Mutating a nanobody against an SH3b domain

The target is an SH3b domain-containing protein from Thiodictyon: MKAIIMASLLVLTASAATYAGDDVCFGRVTGISDRYNPAKGSGFLALRAGPTPSATQLGELFQGDRVVVLKRRGGWLNIIADNQQQGWVSSKYISSSCK

The starting binder is a nanobody: DVQLVESGGGLVQAGGSLRLSCAASGFSVSKYLMYWGRQAPGKGREWVSGITARNGNTAYASSVKGRFTISRDNAKNTLYLQMNNLKPEDTALYYCVKLDVDSDEDSDEVIVYYYWGQGTQVTVSS

Co-folded model of the target and the binder:
């Protein structure tokens, strides 16, 4: 049988998959109050270690901050900020050209 | 091996123009998000302009928008930054960056590798 198998050729092409295509894009923090009050949790977008509200907060982003969007997981985005901090943010507060 | 070699910097008077080049090897410039950064004396690194993989969407820092243009030539595997109407505050070491993102669909882990060149100096005299 020379069904010849396309399977062996498909294995060779799997290594060319790019995860940097349309999934990696530019974004900007939007919808954040400019009245900073960390005691009340306002005036910043929390940068978190995981894609949940209970994940450890790693840092803060502010209105107008630019980000590189790396991956989406539900309502969360993995991003890099201008200072090279990486983490998860709520997608509600990111305006981006992704999708 | 990934290599990035910047060139085209120099001394230029305010209002002048320069075109920076970033010659890449070891990967295709069209397959990764790439960007130009700069570092002025006594300041931190500043993101300047970037271009996305494949579809080539561009973004600019507000300080350079309208004056600088990022582009790429896939046949030469080269990234460019056209800088017009240069100002003394544009004086910096300019470097290009390749972002390589390693992620699994079933994992929350996202690993980013940065590849930088040595940079090219731009000095704008008043």
């Amino acid at each position: 049988m020379k069904a010849i198998i396309m399977a062996s050729l498909l294995v060779l092409t799997a290594s060319a998959a790019t995860y940097a295509g349309d999934d990696v894009c530019f974004g900007r923090v939007t919808g954040i109050s400019d009245r900073y009050n960390p005691a009340k949790g306002s005036g910043f977008l929390a940068l978190r270690a995981g894609p949940t509200p209970s994940a450890t907060q790693l840092g803060e982003l502010f209105q107008g901050d630019r980000v590189v969007v790396l991956k989406r997981r539900g309502g969360w985005l993995n991003i890099i900020a201008d200072n090279q901090q990486q983490g998860w943010v709520s997608s509600k507060y990111i305006s981006s050209s992704c999708k | 091996d990934v290599q990035l070699v910047e060139s085209g910097g120099g001394l230029v008077q305010a209002g002048g123009s320069l075109r920076l080049s970033c010659a890449a090897s070891g990967f295709s410039v069209s397959k990764y998000l790439m960007y130009w950064g700069r570092q002025a004396p006594g300041k931190g690194r500043e993101w300047v302009s970037g271009i996305t993989a494949r579809n080539g969407n561009t973004a600019y820092a507000s300080s350079v928008k309208g004056r600088f243009t990022i582009s790429r030539d896939n046949a030469k595997n080269t990234l460019y930054l056209q800088m017009n109407n240069l100002k003394p505050e544009d004086t910096a070491l300019y470097y290009c960056v390749k972002l390589d993102v390693d992620s699994d669909e079933d994992s929350d882990e996202v690993i980013v590798y940065y590849y930088w060149g040595q940079g090219t100096q731009v000095t704008v005299s008043s």

Numbering runs sequentially along each chain, without an antibody scheme. All structures and outcomes here are computed, and none is measured in an assay.

The nanobody's Leu33, Trp47, Thr52 and Ala59 gather around target Phe26. Its long CDR3 loop lays valines against target Leu70, hydrogen-bonds through backbone to target Lys71 and Arg73, and pairs Asp108 with that arginine. Each variant mutates the baseline, the best binder so far.

1. Problem: CDR3's Asp104 has a backbone hydrogen bond to target Lys71. Is Asp104Asn a predicted gain or loss for binding? Solution: Seemingly neither. The bond survives, presumably because it needs no side-chain charge, although binder Ser103 loses its own bond to that lysine. The baseline stays.

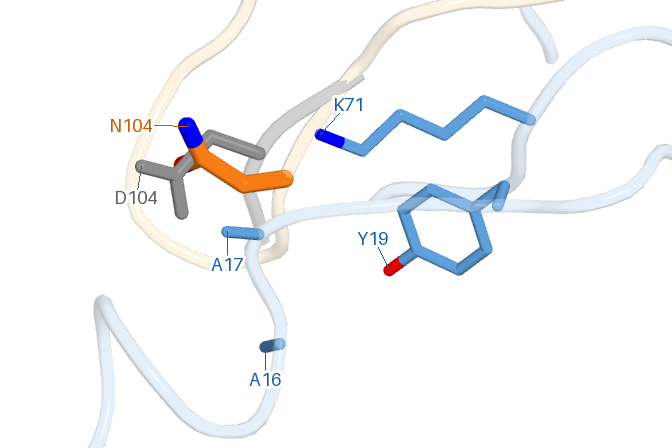
Asp104Asn near target Tyr19 and Lys71, the old binder laid onto the new pose, with old side chains gray, new ones orange and target residues blue. These views use one predicted model apiece and draw its polar contacts as dashes; the discussion ignores those that don't recur across predictions.

2. Problem: Binder Lys31 has no steady contact, Ala53 grazes target Gly21, and Asp106 grazes target Arg73. Does Lys31Gly + Ala53Gly + Asp106Glu improve predicted affinity? Solution: No, it holds steady. The pose shifts, Gly31 brushes target Ala20 and Gly21, Gly53 loses touch, and Glu106 remains marginal. These positions probably had little to lose.

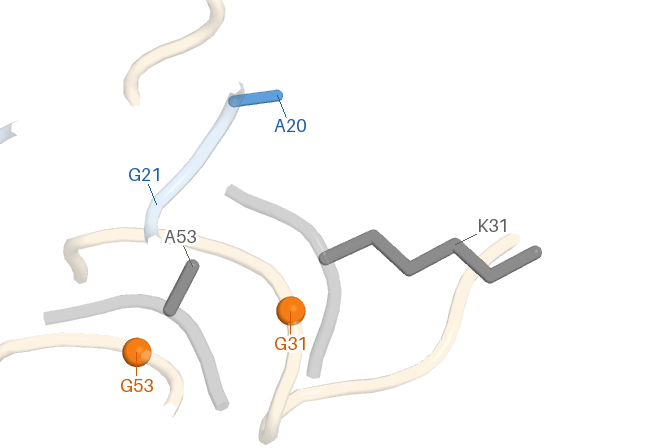
Lys31Gly and Ala53Gly beside target Ala20 and Gly21.

3. Problem: Binder Gly50 skims target Phe26, Ser107 bonds through backbone to target Lys71 and Arg73, and Val110 rests on target Leu70, Lys71 and Asn78. Does Gly50Ala + Ser107Glu + Val110Ile make a weaker binder in the model? Solution: Yes, far weaker. No reliable pose emerges. All three side chains grow, so crowding is plausible, but none can be singled out.

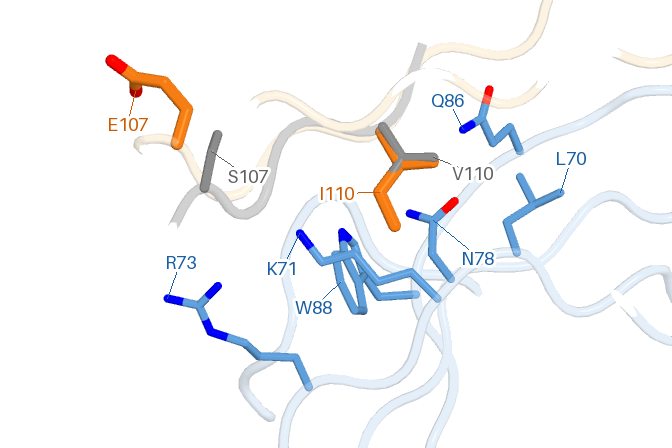
Val110Ile and Ser107Glu near target Leu70, Lys71 and Arg73, with the variant laid onto the earlier pose.

4. Problem: CDR2's Thr52 lies against target Cys25 and Phe26, while CDR3's Ser103 and Ser107 both bond to target Lys71. Is the modelled interaction reinforced by Thr52Leu + Ser103Leu + Ser107Thr? Solution: No, it is badly undermined. The binder has no convincing placement. The leucines replace small polar side chains and may not fit.

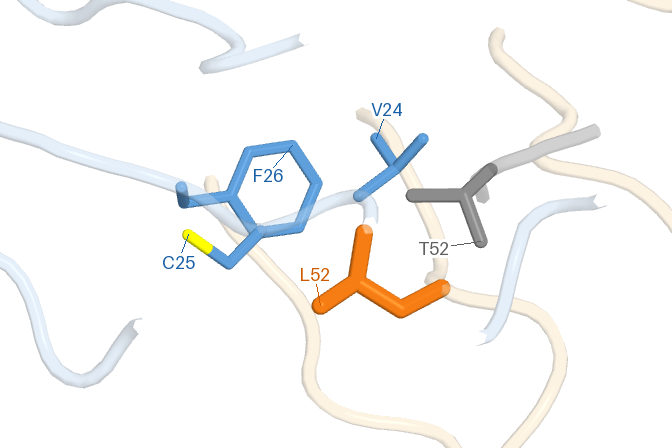
Thr52Leu beside target Val24, Cys25 and Phe26.

5. Problem: Binder Tyr32 and Asn55 make no lasting contact, and Asp102 only brushes target Tyr19. Is Tyr32Asn + Asn55Arg + Asp102Tyr a computed gain or loss? Solution: A gain, and the new baseline. Asn32 hydrogen-bonds to target Tyr19, Tyr102 lies against target Thr18 and Tyr19, and Arg55 stays free. Binder Val101 adds a backbone bond with target Ala20, and Leu99 reaches target Ile80. A better grip on this target loop probably helps, though no mutation is isolated.

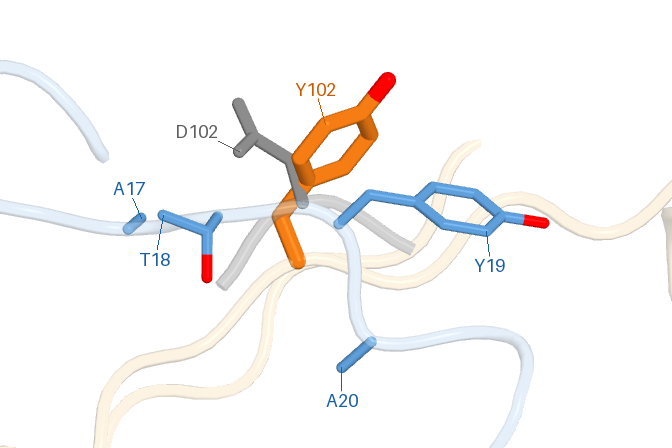
Asp102Tyr near target Thr18 and Tyr19, with the old binder laid onto the new pose.

6. Problem: Binder Lys31 grazes target Tyr19 and Asp22, Leu99 touches target Ile80, and Val101 nestles against target Ala20, Val24 and Leu70. Does Lys31Thr + Leu99Phe + Val101Phe improve expected affinity? Solution: No, it drops sharply. Thr31 is out of contact and both rings meet target Leu70, but the backbone bonds to target Thr18 and Ala20 vanish, as do the Asn32 and Tyr102 contacts with target Tyr19. The added bulk may pry that loop away.

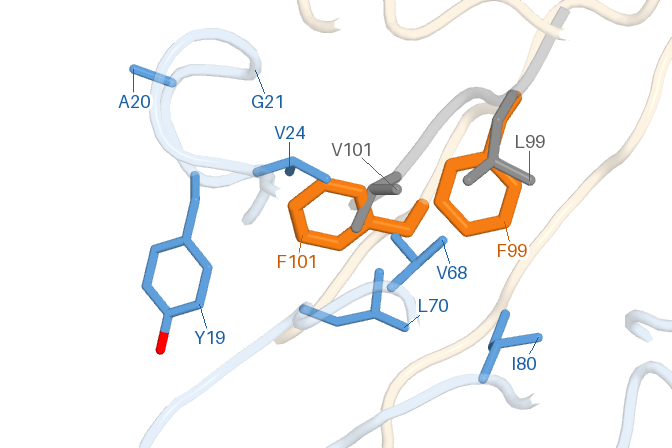
Val101Phe and Leu99Phe among target Ala20, Val24, Leu70 and Ile80.

7. Problem: CDR1's Leu33 covers target Val24 and Phe26, Ser103 shares a backbone bond with target Thr18, and Ser107 has backbone bonds to target Lys71 and Arg73. Is Leu33Asn + Ser103Ile + Ser107Arg predicted to weaken binding? Solution: Yes, greatly. The pose becomes uncertain. Suspects include a polar amide on a greasy patch, an arginine near positive target residues, and another bulky replacement for Ser103.

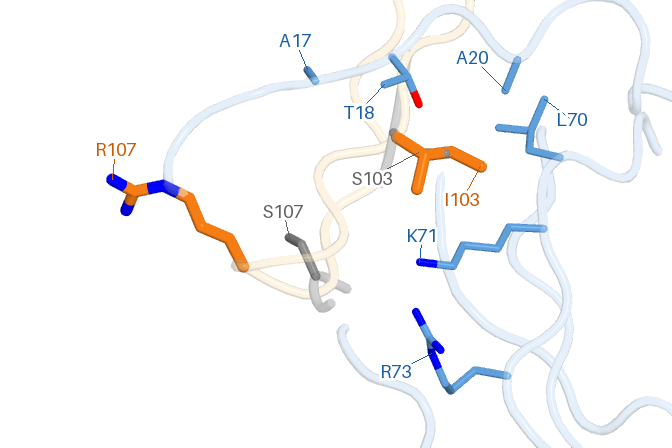
Ser103Ile and Ser107Arg near target Thr18, Lys71 and Arg73.

8. Problem: Binder Arg54 forms a salt bridge with target Asp22, Thr58 skims target Phe26, and Val101 sits against target Ala20, Val24 and Leu70. Is Arg54Leu + Thr58Arg + Val101Ile likely to reinforce the modelled interaction? Solution: No, it is undermined. Leu54 still touches target Asp22 but cannot pair with its charge, and Arg58 finds no partner. Ile101 keeps its backbone bond, while binder Leu99 leaves target Ile80. The lost salt bridge and the extra bulk at 101 are both plausible causes.

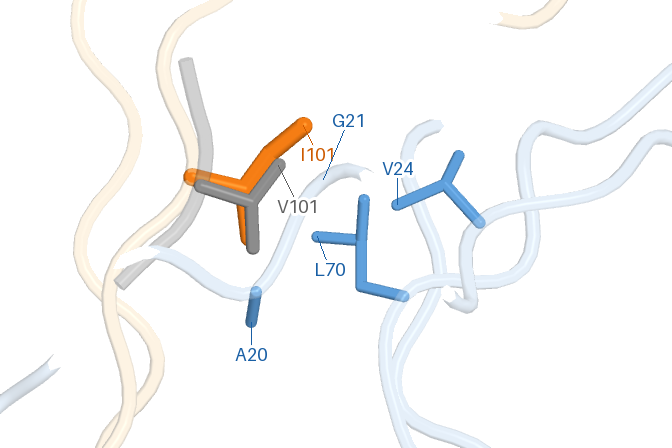
Val101Ile among target Ala20, Gly21, Val24 and Leu70.

9. Problem: Binder Leu33 rests on target Val24 and Phe26. Is Leu33Val a predicted gain or loss? Solution: A gain, so it joins the baseline. Valine touches the same residues, so the contacts do not explain the result. Perhaps a shorter hydrophobic side chain fits more comfortably.

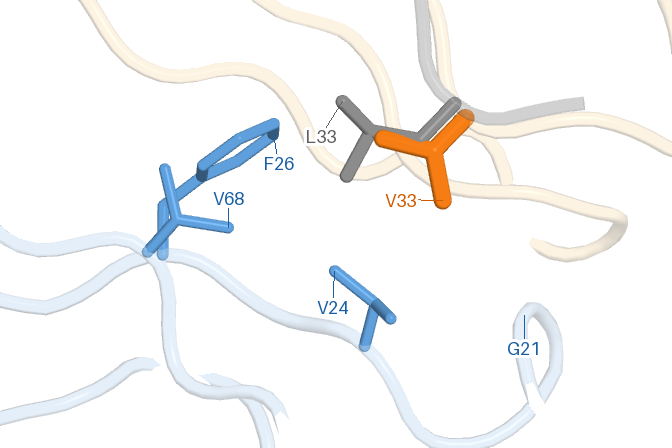
Leu33Val beside target Val24 and Phe26.

10. Problem: CDR3's Val110 lies on target Leu70, Lys71 and Asn78, with a backbone bond to target Gln86. Does Val110Leu improve computed affinity? Solution: No, it drops. Leucine keeps the packing but loses the bond, while binder Val101 leaves target Leu70 and Val112 leaves target Ile80. The larger side chain seemingly displaces CDR3, which would also fit the poor result of the variant containing Ile110.

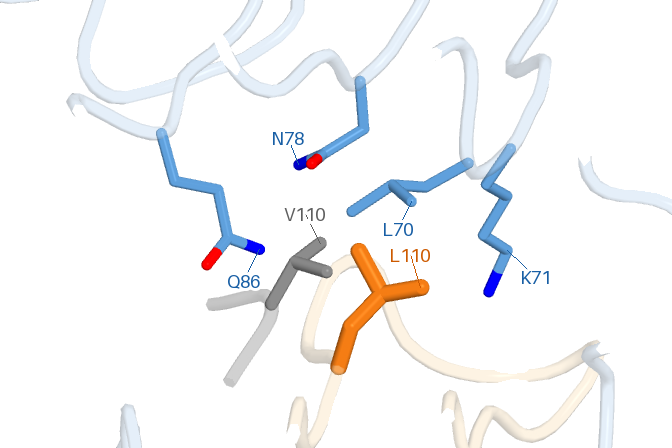
Val110Leu among target Leu70, Lys71, Asn78 and Gln86.

11. Problem: Binder Ile51 grazes target Phe26, Leu99 touches target Ile80, and Glu105 has a backbone bond to target Arg73. Does Ile51Met + Leu99Lys + Glu105Leu make a weaker binder in the model? Solution: Yes, much weaker. No trustworthy pose remains. Lysine against a hydrophobic surface could be costly, as could losing an acid near the target's arginine.

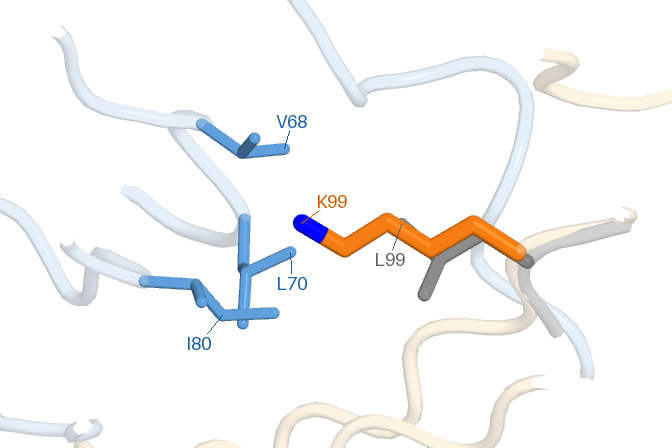
Leu99Lys near target Val68, Leu70 and Ile80, with the variant laid onto the earlier pose.

12. Problem: CDR2's Ala59 sits against target Phe26. Is the predicted interaction reinforced by Ala59Met? Solution: No, it is left about as it was. Methionine also reaches target Gly27 and Arg66, so there seems to be room, but the wider contact brings no clear benefit. Alanine stays.

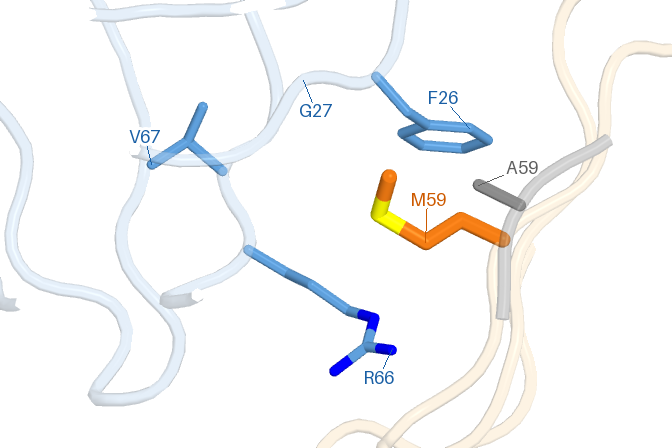
Ala59Met near target Phe26, Gly27 and Arg66.

13. Problem: Binder Ser107 has backbone bonds to target Lys71 and Arg73. Is Ser107Thr a modelled gain or loss? Solution: Seemingly a wash. Both bonds persist, and binder Arg55 picks up the target's terminal Lys99. Serine stays, but this tolerance shifts suspicion in variant 4 toward the leucines.

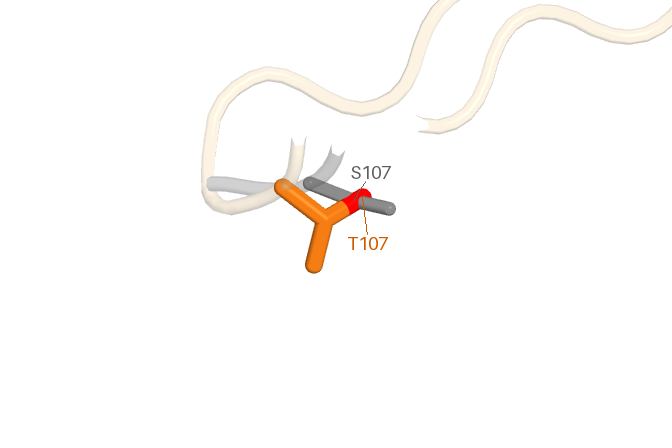
Ser107Thr, with no target residue close enough to be drawn.

14. Problem: Binder Asp104 now touches target Ala16 besides its backbone bond to target Lys71. Does Asp104Asn improve expected affinity on this baseline? Solution: No, it is steady. Asparagine keeps that bond and adds one to the backbone of target Ser15. The charge again looks dispensable, and the baseline stands.

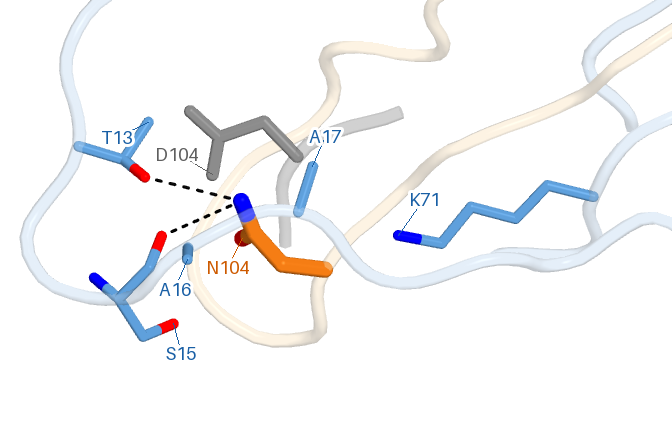
Asp104Asn near target Ser15, Ala16 and Lys71.

15. Problem: CDR2's Ile51 only skims target Phe26. Is Ile51Val predicted to weaken binding? Solution: Not weaker, just equivalent. Valine's contact is equally faint, suggesting that this side chain contributes little to the interface.

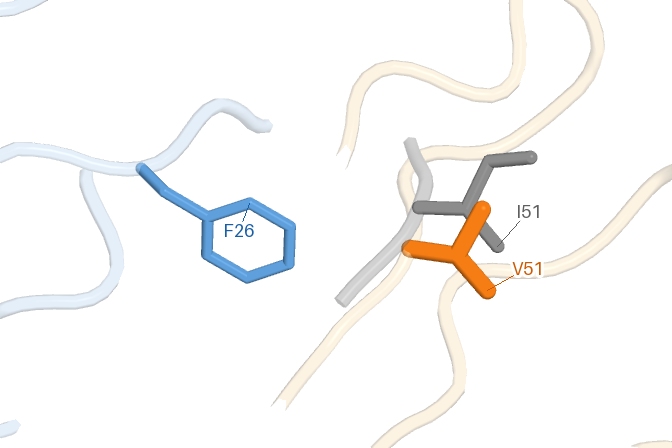
Ile51Val near target Phe26.

16. Problem: Binder Ile51 grazes target Phe26, Asp104 touches target Ala16, and both Asp104 and Ser107 have backbone bonds to target Lys71. Does Ile51Val + Asp104Phe + Ser107Ala reinforce the computed interaction? Solution: No, it is essentially unchanged. Val51 stays marginal, Phe104 spreads over target Ala16 and Ala17, and the backbone bonds hold. Positions 104 and 107 apparently work mainly through their main chain. Nothing is carried forward.

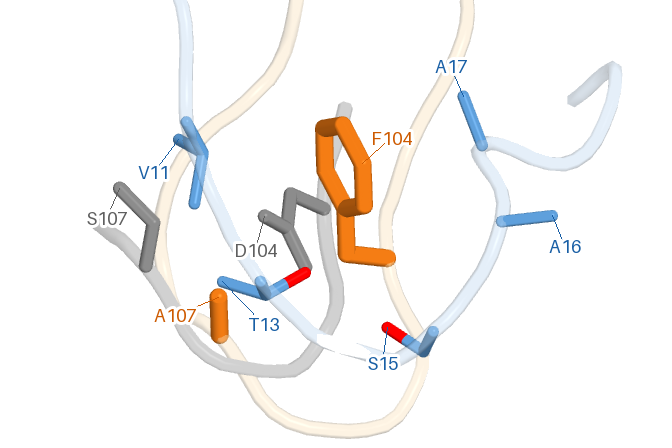
Asp104Phe and Ser107Ala, with target Ser15, Ala16 and Ala17.

17. Problem: CDR2's Asn57 brushes target Phe26 and Ser97. Is Asn57Ser a predicted gain or loss? Solution: Seemingly neither. Serine retains only the light touch on target Phe26, and the other contact was probably too faint to matter.

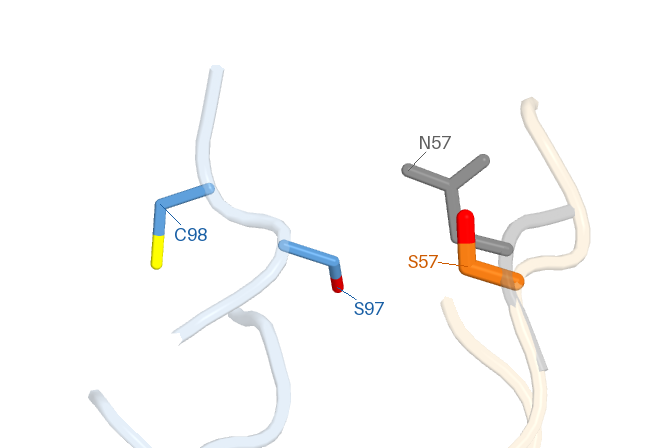
Asn57Ser near target Ser97 and Cys98.

18. Problem: Binder Ile51 lies at the fringe of target Phe26. Does Ile51Tyr improve modelled affinity? Solution: No, it is steady. Even a large ring makes only a glancing contact, so this side chain probably points away from the target. Isoleucine stays.

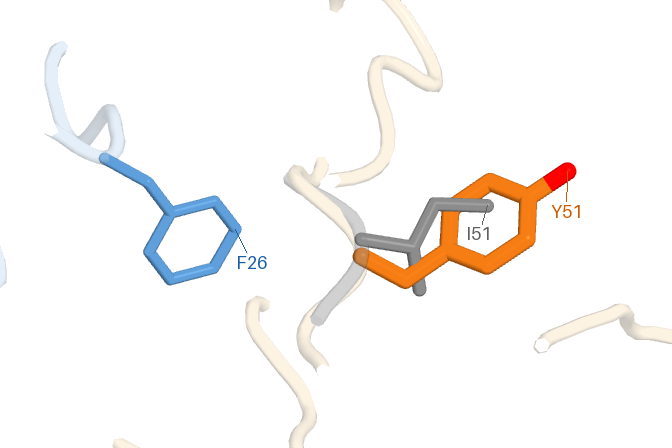
Ile51Tyr near target Phe26.

19. Problem: Binder Tyr35 has no steady contact, Ala59 meets target Phe26, and Asp104 touches target Ala16 and bonds to target Lys71. Is Tyr35Met + Ala59Met + Asp104Asn expected to make a weaker binder? Solution: Stronger, in fact, and all three are kept. Both methionines rest on target Phe26, Met59 also reaches target Arg66, and Asn104 retains the old contacts. Binder Trp47 moves from target Phe26 and Arg66 to Asp82 and Gln84. Ala59Met and Asp104Asn were each neutral alone, which points to Tyr35Met, though the combination may be needed.

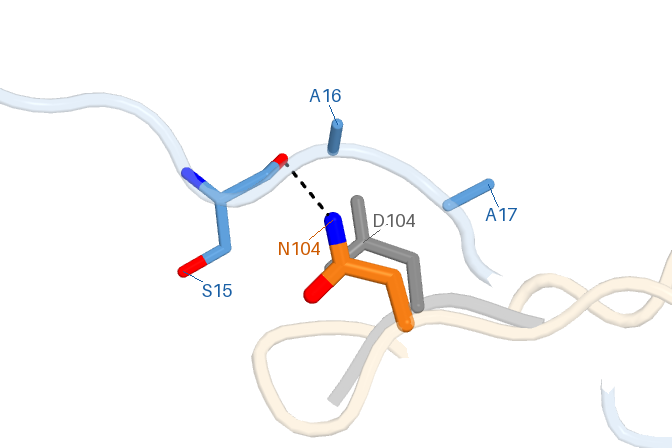
Asp104Asn beside target Ser15, Ala16 and Ala17.

The best design overall is variant 19: DVQLVESGGGLVQAGGSLRLSCAASGFSVSKNVMMWGRQAPGKGREWVSGITARRGNTMYASSVKGRFTISRDNAKNTLYLQMNNLKPEDTALYYCVKLDVYSNEDSDEVIVYYYWGQGTQVTVSS

It carries Tyr32Asn + Leu33Val + Tyr35Met + Asn55Arg + Ala59Met + Asp102Tyr + Asp104Asn. Its interface is confidently modelled, and its predicted binding is far better than the starting design's.

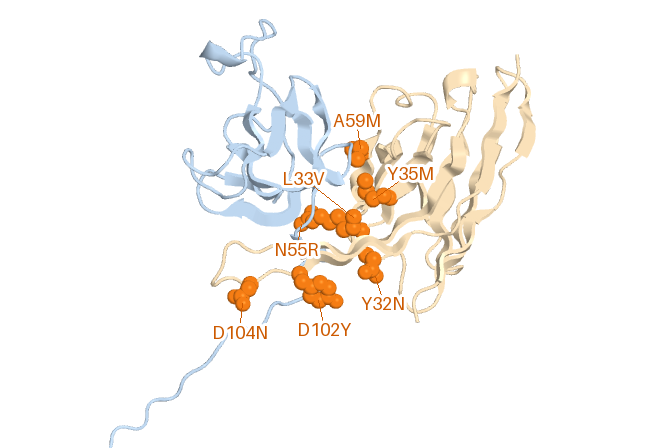
The final complex, with the target pale blue, the binder pale orange and the side chains that differ from the start as orange spheres.

What does this target want from a binder? The predictions favor well-fitted hydrophobic contacts in two places. Around target Val24 and Phe26, the binder has a compact Val33, flexible Met35 and Met59, and a small Thr52. Over target Leu70 and Ile80, it has valines at 101, 110 and 112. Along target Thr18 to Ala20, the favored arrangement combines a polar Asn32, an aromatic Tyr102 and backbone bonds from Val101 and Ser103.

The favored design also keeps binder Arg54 paired with target Asp22 and binder Asp108 with target Arg73, although neither pair is tested alone. Binder positions 51, 57 and 104 accept substitutions, and 107 tolerates small side chains.

The predictions argue most directly against enlarging Val110. Evidence from combined mutations also cautions against bulk at binder positions 52, 99, 101 and 103, polar or charged side chains at 33 and 99, and long charged ones at 107. Extra contacts alone do not reliably help, especially when they come at the cost of CDR3's backbone bonds.